# Designing a nanobody against a TfoX N-terminal domain-containing protein

The target is a bacterial TfoX N-terminal domain-containing protein.

Target sequence: MAFDGELAQRVREQWLQVAGTLPDEKRMFGGLCFMLAGNMCCGILGERLLARVGPQAYDALLLEPGASEMDFTGRPMKGMIMVDDAVLSDDEVLQRWLSACFEFVRLLPAK

Starting nanobody, numbered sequentially along the chain: QVQLQESGGGLVQAGGSLRLSCAASGNIDSTNPMGWYRQAPGKEREFVAGIRSGITRYADSVKGRFTISRDNAKNTVYLQMNSLKPEDTAVYYCAAVEFDRVKFYWGQGTQVTVSS

Modelled complex:
């Protein structure tokens, strides 16, 4: 299982712009996870972004282009959205998804 | 700024129908998700239905009974609720989302009470 290295670099660049630091990264679930204060914030599985937007935003953000439920476990994980690579080619779209993740995860207790 | 005004709530017998309306004002259009959430006494607010650019999504508990629609000229979202059940009793909130900041705008809520 691999992850898109170019997408990972774009995530790091936009993360730096928003957070002022580089992300803590961990290899998990067969991909790459980006951590915010010890909490999983987003990840990359193959060419797709896994976005942790939380249960409140989940159903609204599933209406966005390229968004789908996390499907590889056989059950949807509420608060986790898979984002297709086709829409992520636009840096503005990637930035909006990262911001959605930050808005939720920054409210979680640090670990 | 976005403001949302719900209307159409009330008391209805089980099996009946009700239509909720949500008029939106401010900087919002069909590319912003809009929808309905509900909160019953002692329970958490839960998603009911949403719409964005004609694409709809429903909670499983209301599929086949509720229909969301949007009139873009009036910037108004509707929730047609059919075959109502006592468990649909809740305060129904209209919501709109600015995706860029994940900013939720909420209406004041409208009470729906379904009697047996």
């Amino acid at each position: 299982m691999a992850f898109d290295g170019e997408l990972a670099q774009r995530v790091r660049e936009q993360w730096l712009q928003v957070a002022g630091t580089l992300p803590d990264e961990k290899r998990m679930f067969g991909g790459l996870c980006f951590m915010l204060a010890g909490n999983m914030c987003c990840g990359i599985l193959g060419e797709r972004l896994l976005a942790r937007v939380g249960p409140q935003a989940y159903d609204a953000l599933l209406l966005e282009p390229g968004a789908s439920e996390m499907d590889f476990t056989g059950r949807p994980m509420k608060g986790m959205i898979m984002v297709d690579d086709a829409v992520l080619s636009d840096d503005e779209v990637l930035q909006r998804w990262l911001s959605a993740c930050f808005e939720f995860v920054r409210l979680l207790p640090a670990k | 700024q976005v403001q949302l005004q719900e209307s159409g709530g009330g008391l209805v017998q089980a099996g009946g129908s009700l239509r909720l309306s949500c008029a939106a004002s401010g900087n919002i259009d069909s590319t912003n998700p809009m929808g309905w959430y509900r909160q019953a006494p002692g329970k958490e607010r839960e998603f009911v239905a949403g719409i964005r650019s004609g694409i709809t999504r429903y909670a499983d508990s209301v599929k086949g009974r509720f229909t969301i629609s949007r009139d873009n000229a009036k910037n108004t979202v509707y929730l047609q609720m059919n075959s109502l059940k006592p468990e649909d009793t809740a305060v129904y909130y209209c919501a709109a989302v600015e995706f860029d900041r994940v900013k939720f705008y909420w209406g004041q809520g409208t009470q729906v009470t379904v009697s047996s």

All structures and binding effects described here are predicted by computer, not measured in a laboratory.

## CDR3 and the CDR2 loop

Q: In CDR3, the binder's Phe99 lies against the target's Leu61, Glu64, Arg96, Trp97 and Ala100, and the binder's Asp100 meets Arg96. What does F99Y/D100L do?

A: Computed binding goes down. Both new side chains reach only Arg96, and the binder's Val102 loses the target's Glu103. Tyrosine's hydroxyl may fit poorly, or leucine may miss aspartate's attraction to arginine; this mutant cannot separate the two.

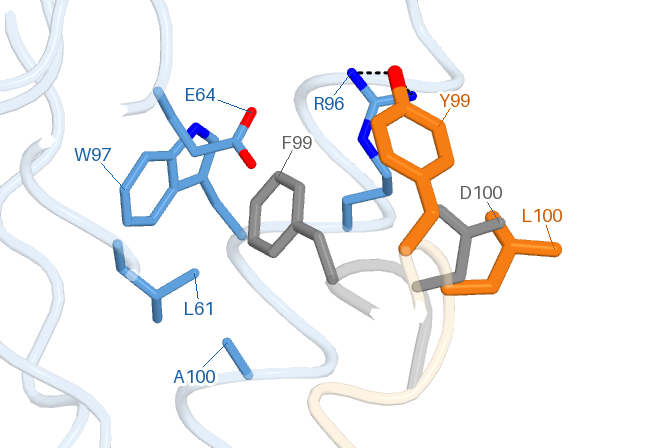
F99Y/D100L near the target's Leu61, Arg96 and Trp97, with old side chains in gray, new ones in orange and target residues in blue. Here and below, any dashes link polar atoms that lie close in one sampled model; a bond that most other predictions lack is treated as absent in the text.

Q: The binder's Phe104, also in CDR3, rests on the target's Gln56 and Ala57. How does the larger ring of F104W fare?

A: It comes out behind in the prediction. Tryptophan keeps both neighbors and adds the target's Ala60, so the contacts do not account for the loss.

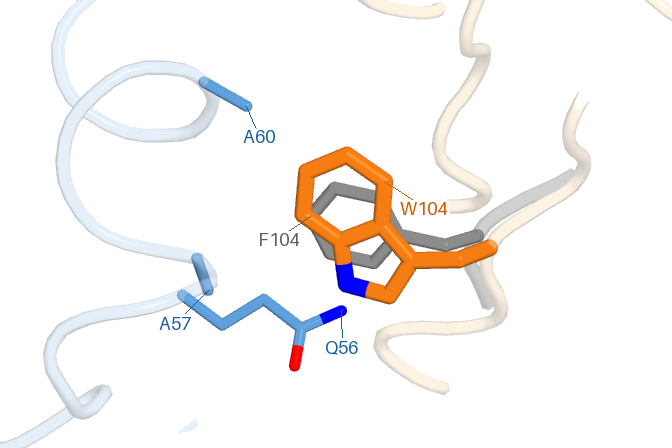
F104W beside the target's Gln56, Ala57 and Ala60.

Q: In CDR2, the binder's Arg52 runs along the target's Leu63, Glu64 and Pro65, forming a salt bridge with Glu64. What happens with R52H?

A: The substitution is predicted to weaken binding greatly, and the nanobody can no longer be placed reliably on the target. Histidine is shorter and mostly uncharged at neutral pH, so it probably cannot replace the salt bridge.

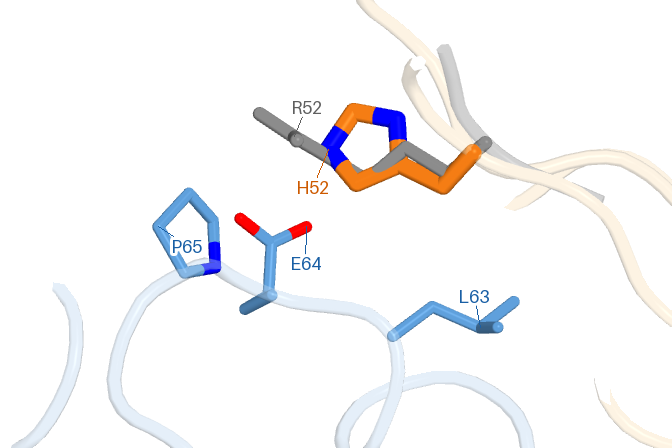
R52H with the target's Leu63, Glu64 and Pro65.

Q: F104S puts a small, polar side chain where the binder's phenylalanine covers the target's Gln56 and Ala57. What follows?

A: Computed binding drops sharply, and no dependable complex emerges. Serine likely leaves bare a surface that needs a sizable nonpolar cover.

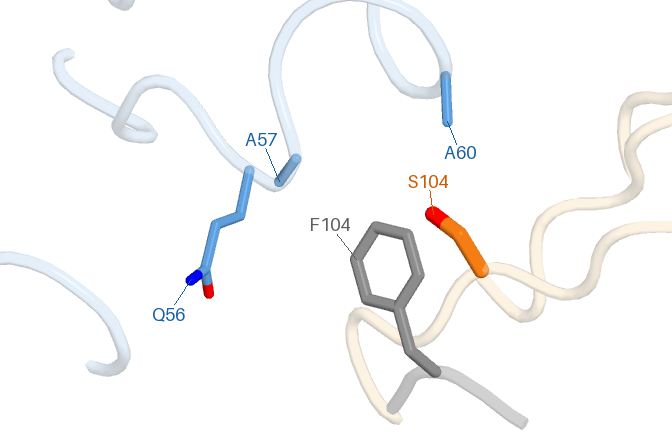
F104S near the target's Gln56, Ala57 and Ala60.

Q: The binder's Asp100 contacts the target's Arg96, while its Val102 contacts the target's Ala100 and Glu103. What is the effect of D100G/V102D?

A: The pair is predicted to be harmless but brings no gain, so it is not kept. Glycine only grazes the target's Arg96 and Ser99, and the new aspartate retains Glu103 alone. Tolerance of an acid beside a glutamate suggests that this part of the loop contributes little.

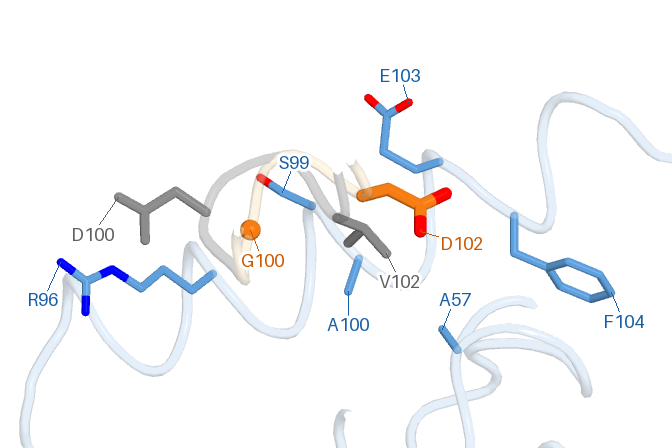
D100G/V102D with the target's Arg96, Ser99, Ala100 and Glu103.

Q: The binder's Ile55, in CDR2, just brushes the target's Leu63. What does I55S change?

A: It is expected to enhance affinity, and this mutant becomes the working design. Serine's contact with Leu63 is equally faint, so the gain has no obvious source there. A small polar residue may suit an exposed loop position better than a greasy one.

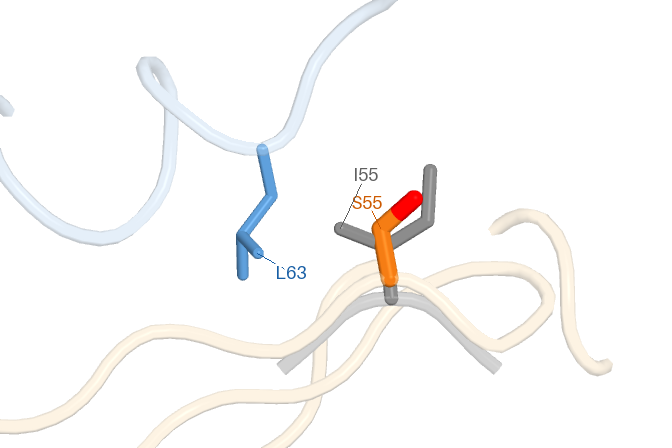
I55S beside the target's Leu63.

Q: With Ser55 in place, the binder's Phe104 still sits on the target's Gln56 and Ala57. How does F104W do in this setting?

A: Computed binding goes down again. Tryptophan touches Ala57 and Ala60 but gives up Gln56, and the binder's Arg57 loses the target's Leu63. The bulkier ring may nudge the nanobody into a less favorable position.

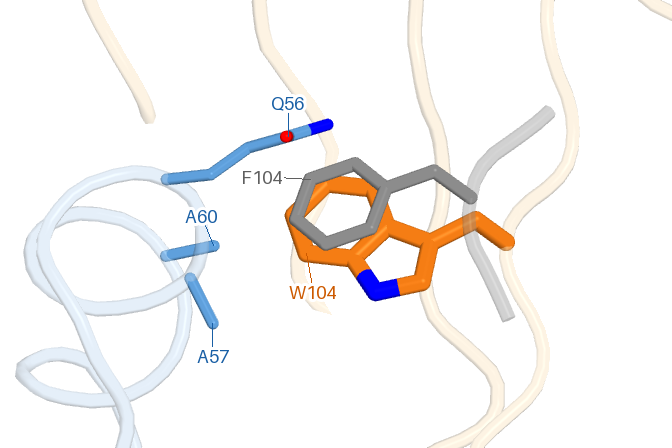
F104W in the Ser55 design, with the target's Gln56, Ala57 and Ala60.

## CDR2 and the target's Asp59 and Glu69

Q: In the working design, the binder's Arg57 lies across the target's Asp59, Leu62 and Leu63 and forms salt bridges with Asp59 and Glu69. What does R57F do?

A: It falls far behind in the prediction, with no trustworthy binding arrangement. Phenylalanine could in principle cover the leucines, but it offers the acidic residues no positive charge.

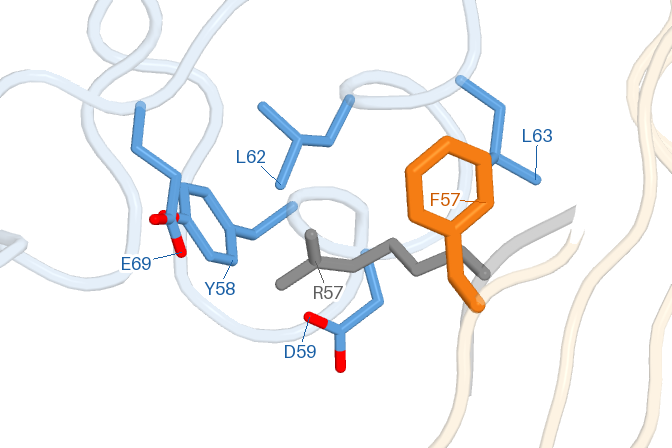
R57F among the target's Asp59, Leu62, Leu63 and Glu69.

Q: R57M puts a long, flexible, neutral side chain in place of that same arginine, which spans the target's leucines and acids. How does it compare with the working design?

A: It is expected to reduce affinity severely, and the modelled placement is again uncertain. Methionine resembles arginine's nonpolar stem, which suggests that the charged tip is what this site needs.

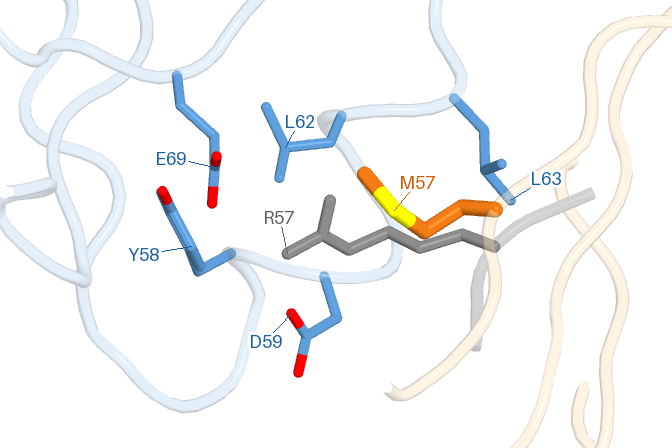
R57M with the target's Asp59, Leu62, Leu63 and Glu69.

## CDR1, CDR3 and the target's helices

Q: D100G, this time alone, removes the binder's side chain that meets the target's Arg96. What is the result?

A: Computed binding holds about level, and Asp100 stays. Glycine comes only loosely near the target's Arg96, Ser99, Ala100 and Glu103, while the binder's Val102 lets go of Glu103. The aspartate appears dispensable in this design.

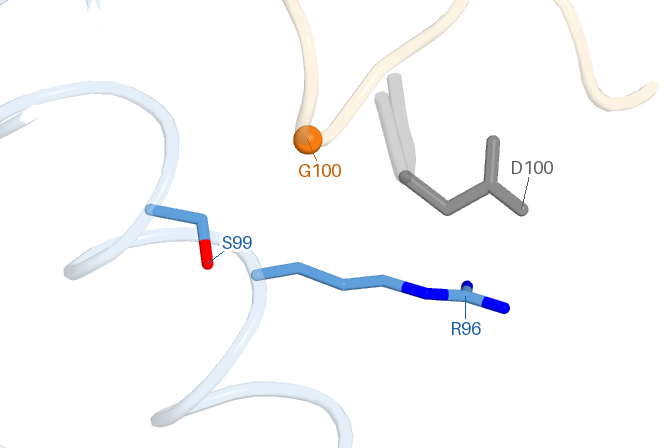
D100G near the target's Arg96 and Ser99.

Q: In CDR1, the binder's Pro33 only skims the target's Ala60, Leu63 and Glu64, while its Phe104 rests on the target's Gln56 and Ala57. What comes of P33I/F104W?

A: The pair is predicted to strengthen binding greatly, and both substitutions enter the working design. Ile33 fits against the target's Ala60, Leu61, Leu63 and Glu64, and Trp104 covers Ala57 and Ala60. In the binder's framework, Tyr37 gains a hydrogen bond to the backbone of Gln56, and Phe47 reaches Ala60. The binder's Val102 trades the target's Glu103 for Arg96.

Because F104W alone lowers computed binding in the same background, isoleucine probably drives the gain by filling a largely nonpolar patch. P33I is not tested alone, however, so the two may cooperate.

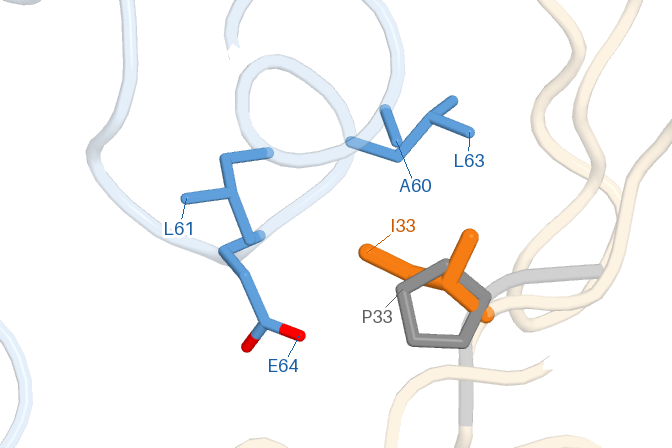
P33I with the target's Ala60, Leu61, Leu63 and Glu64.

Q: The binder's Ile51, in CDR2, has only a glancing contact with the target's Leu63. Its Phe99 now lies against the target's Leu61, Glu64, Arg96 and Trp97. How does I51V/F99K fare?

A: It comes out about even in the prediction and is not adopted. Val51 remains marginal to the interface. Lys99 gives up the ring's contacts, but it and the binder's Glu98 each make a backbone hydrogen bond to Arg96, while the binder's Asp100 loses its contact and the salt bridge it has by now formed with that arginine. The new bonds may offset the losses, implying that CDR3 can engage this helix in more than one way.

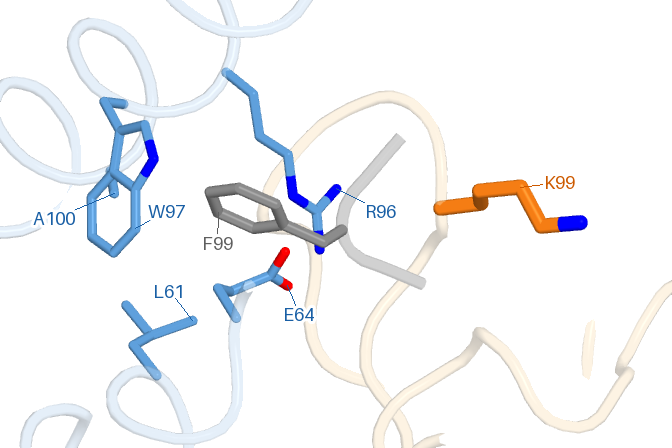
F99K with the target's Leu61, Glu64, Arg96 and Trp97.

Q: I33V shortens by one carbon the binder's side chain that meets the target's Ala60, Leu61, Leu63 and Glu64. What does that do?

A: Computed binding is essentially unchanged, and Ile33 stays. Valine keeps only Ala60 and Leu63, and the binder's Phe47 slips off Ala60. The contacts valine retains may be the more useful ones.

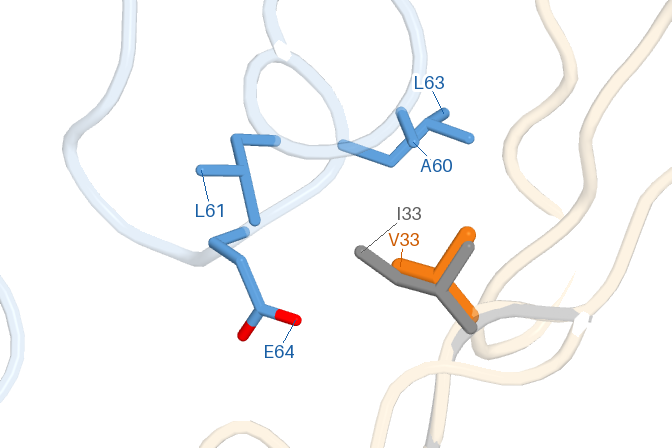
I33V beside the target's Ala60, Leu61, Leu63 and Glu64.

## Around the target's Leu63

Q: The binder's Arg52 pairs with the target's Glu64 and touches Leu63 and Pro65, while its Phe99 contacts Leu61, Glu64, Arg96 and Trp97. What happens with R52F/F99Y?

A: The mutant is predicted to be very harmful to binding. Phe52 keeps arginine's neighbors but cannot form the salt bridge, and Tyr99 makes only faint contact with Arg96. The binder's Asp100 also separates from Arg96, and its Phe47 from the target's Ala60. Either substitution could be responsible, since both the loss of Arg52 and the introduction of Tyr99 accompany earlier predicted declines.

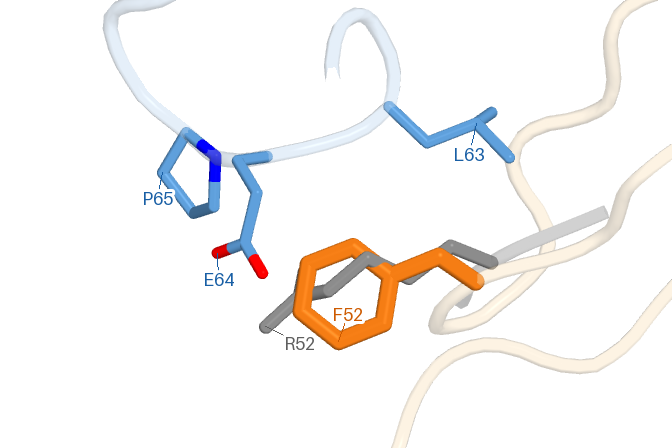
R52F with the target's Leu63, Glu64 and Pro65.

Q: The binder's Ile51 grazes the target's Leu63, and its Arg57 bridges to Asp59 and Glu69 while touching Leu62 and Leu63. What is the effect of I51V/R57Y?

A: Computed binding goes far down, leaving no reliable model of the complex. I51V is not isolated here, but tyrosine is the likelier cause: like phenylalanine and methionine, it lacks a charge to pair with the acids.

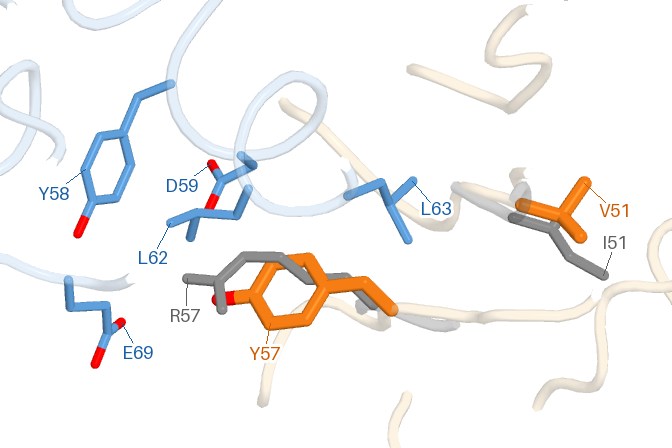
I51V/R57Y with the target's Asp59, Leu62, Leu63 and Glu69.

Q: I33L replaces the binder's isoleucine with its isomer, facing the target's Ala60, Leu61, Leu63 and Glu64. How does it fare?

A: It comes out far behind in the prediction. Leucine touches Ala60 and Leu63, just as the tolerated valine does, so the contacts alone do not explain the difference. Shape may: isoleucine and valine branch at the beta carbon, next to the backbone, whereas leucine carries its bulk farther out.

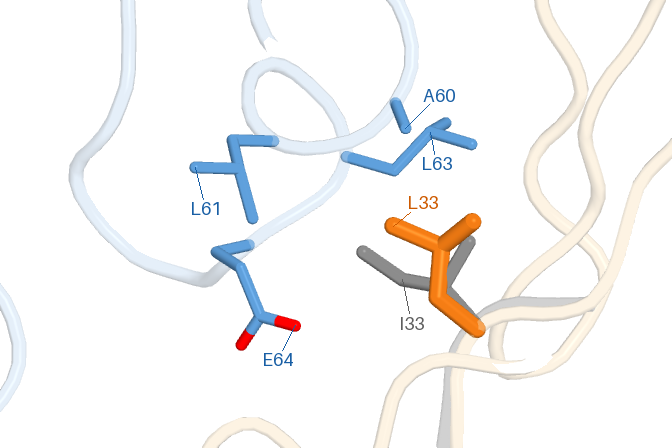
I33L with the target's Ala60, Leu61, Leu63 and Glu64.

Q: The binder's Gly50, at the start of CDR2, makes only slight contact with the target's Leu63. What does adding a side chain with G50L do?

A: It is expected to reduce affinity substantially. Leucine reaches the target's Asp59 and Ala60, but the binder's Tyr37 loses its hydrogen bond to Gln56, Phe47 loses Ala60, and Val102 loses Arg96. The side chain probably acts as a wedge where glycine allows a close approach.

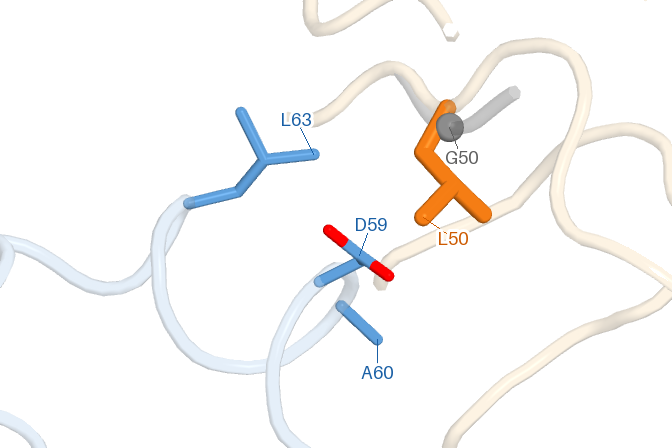
G50L near the target's Asp59, Ala60 and Leu63.

## What this target wants from a binder

The best design carries P33I/I55S/F104W. It comes out far ahead of the starting nanobody in the prediction, and its interface is modelled with confidence.

Final sequence: QVQLQESGGGLVQAGGSLRLSCAASGNIDSTNIMGWYRQAPGKEREFVAGIRSGSTRYADSVKGRFTISRDNAKNTVYLQMNSLKPEDTAVYYCAAVEFDRVKWYWGQGTQVTVSS

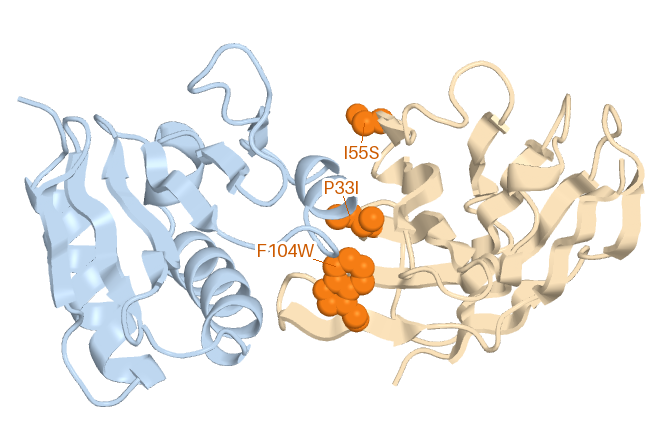
The final complex, with the target in pale blue, the binder in pale orange and the side chains that differ from the start as orange spheres.

The predictions favor a binder that covers the target's stretch from Gln56 to Pro65, matching its nonpolar residues and pairing with its acids. The clearest preference is for arginine at binder positions 52 and 57, with Arg52 meeting the target's Glu64 and Arg57 meeting Asp59 and Glu69. Every mutant that replaces either one loses heavily in computed binding.

Over the target's Ala60 and Leu63, the predictions favor a beta-branched nonpolar residue at binder position 33, either isoleucine or valine. Binder position 104 suits an aromatic ring over the target's Ala57: phenylalanine does better alongside Pro33, while tryptophan succeeds in company with Ile33. Glycine at binder position 50 appears to leave room for the framework, where Tyr37 and Arg45 hydrogen-bond to the target's Gln56 and Phe47 lies on Asp59 and Ala60. Serine is preferred to isoleucine at binder position 55.

The part of CDR3 facing the target's Arg96 is more forgiving. Binder positions 100 and 102 accept changes, and the mutant with Lys99 matches the one with Phe99 in computed binding. The predictions argue against removing either arginine's charge, against leucine at binder positions 33 and 50, and against serine at 104. They also disfavor tyrosine at 99, though it is only ever tested with another substitution.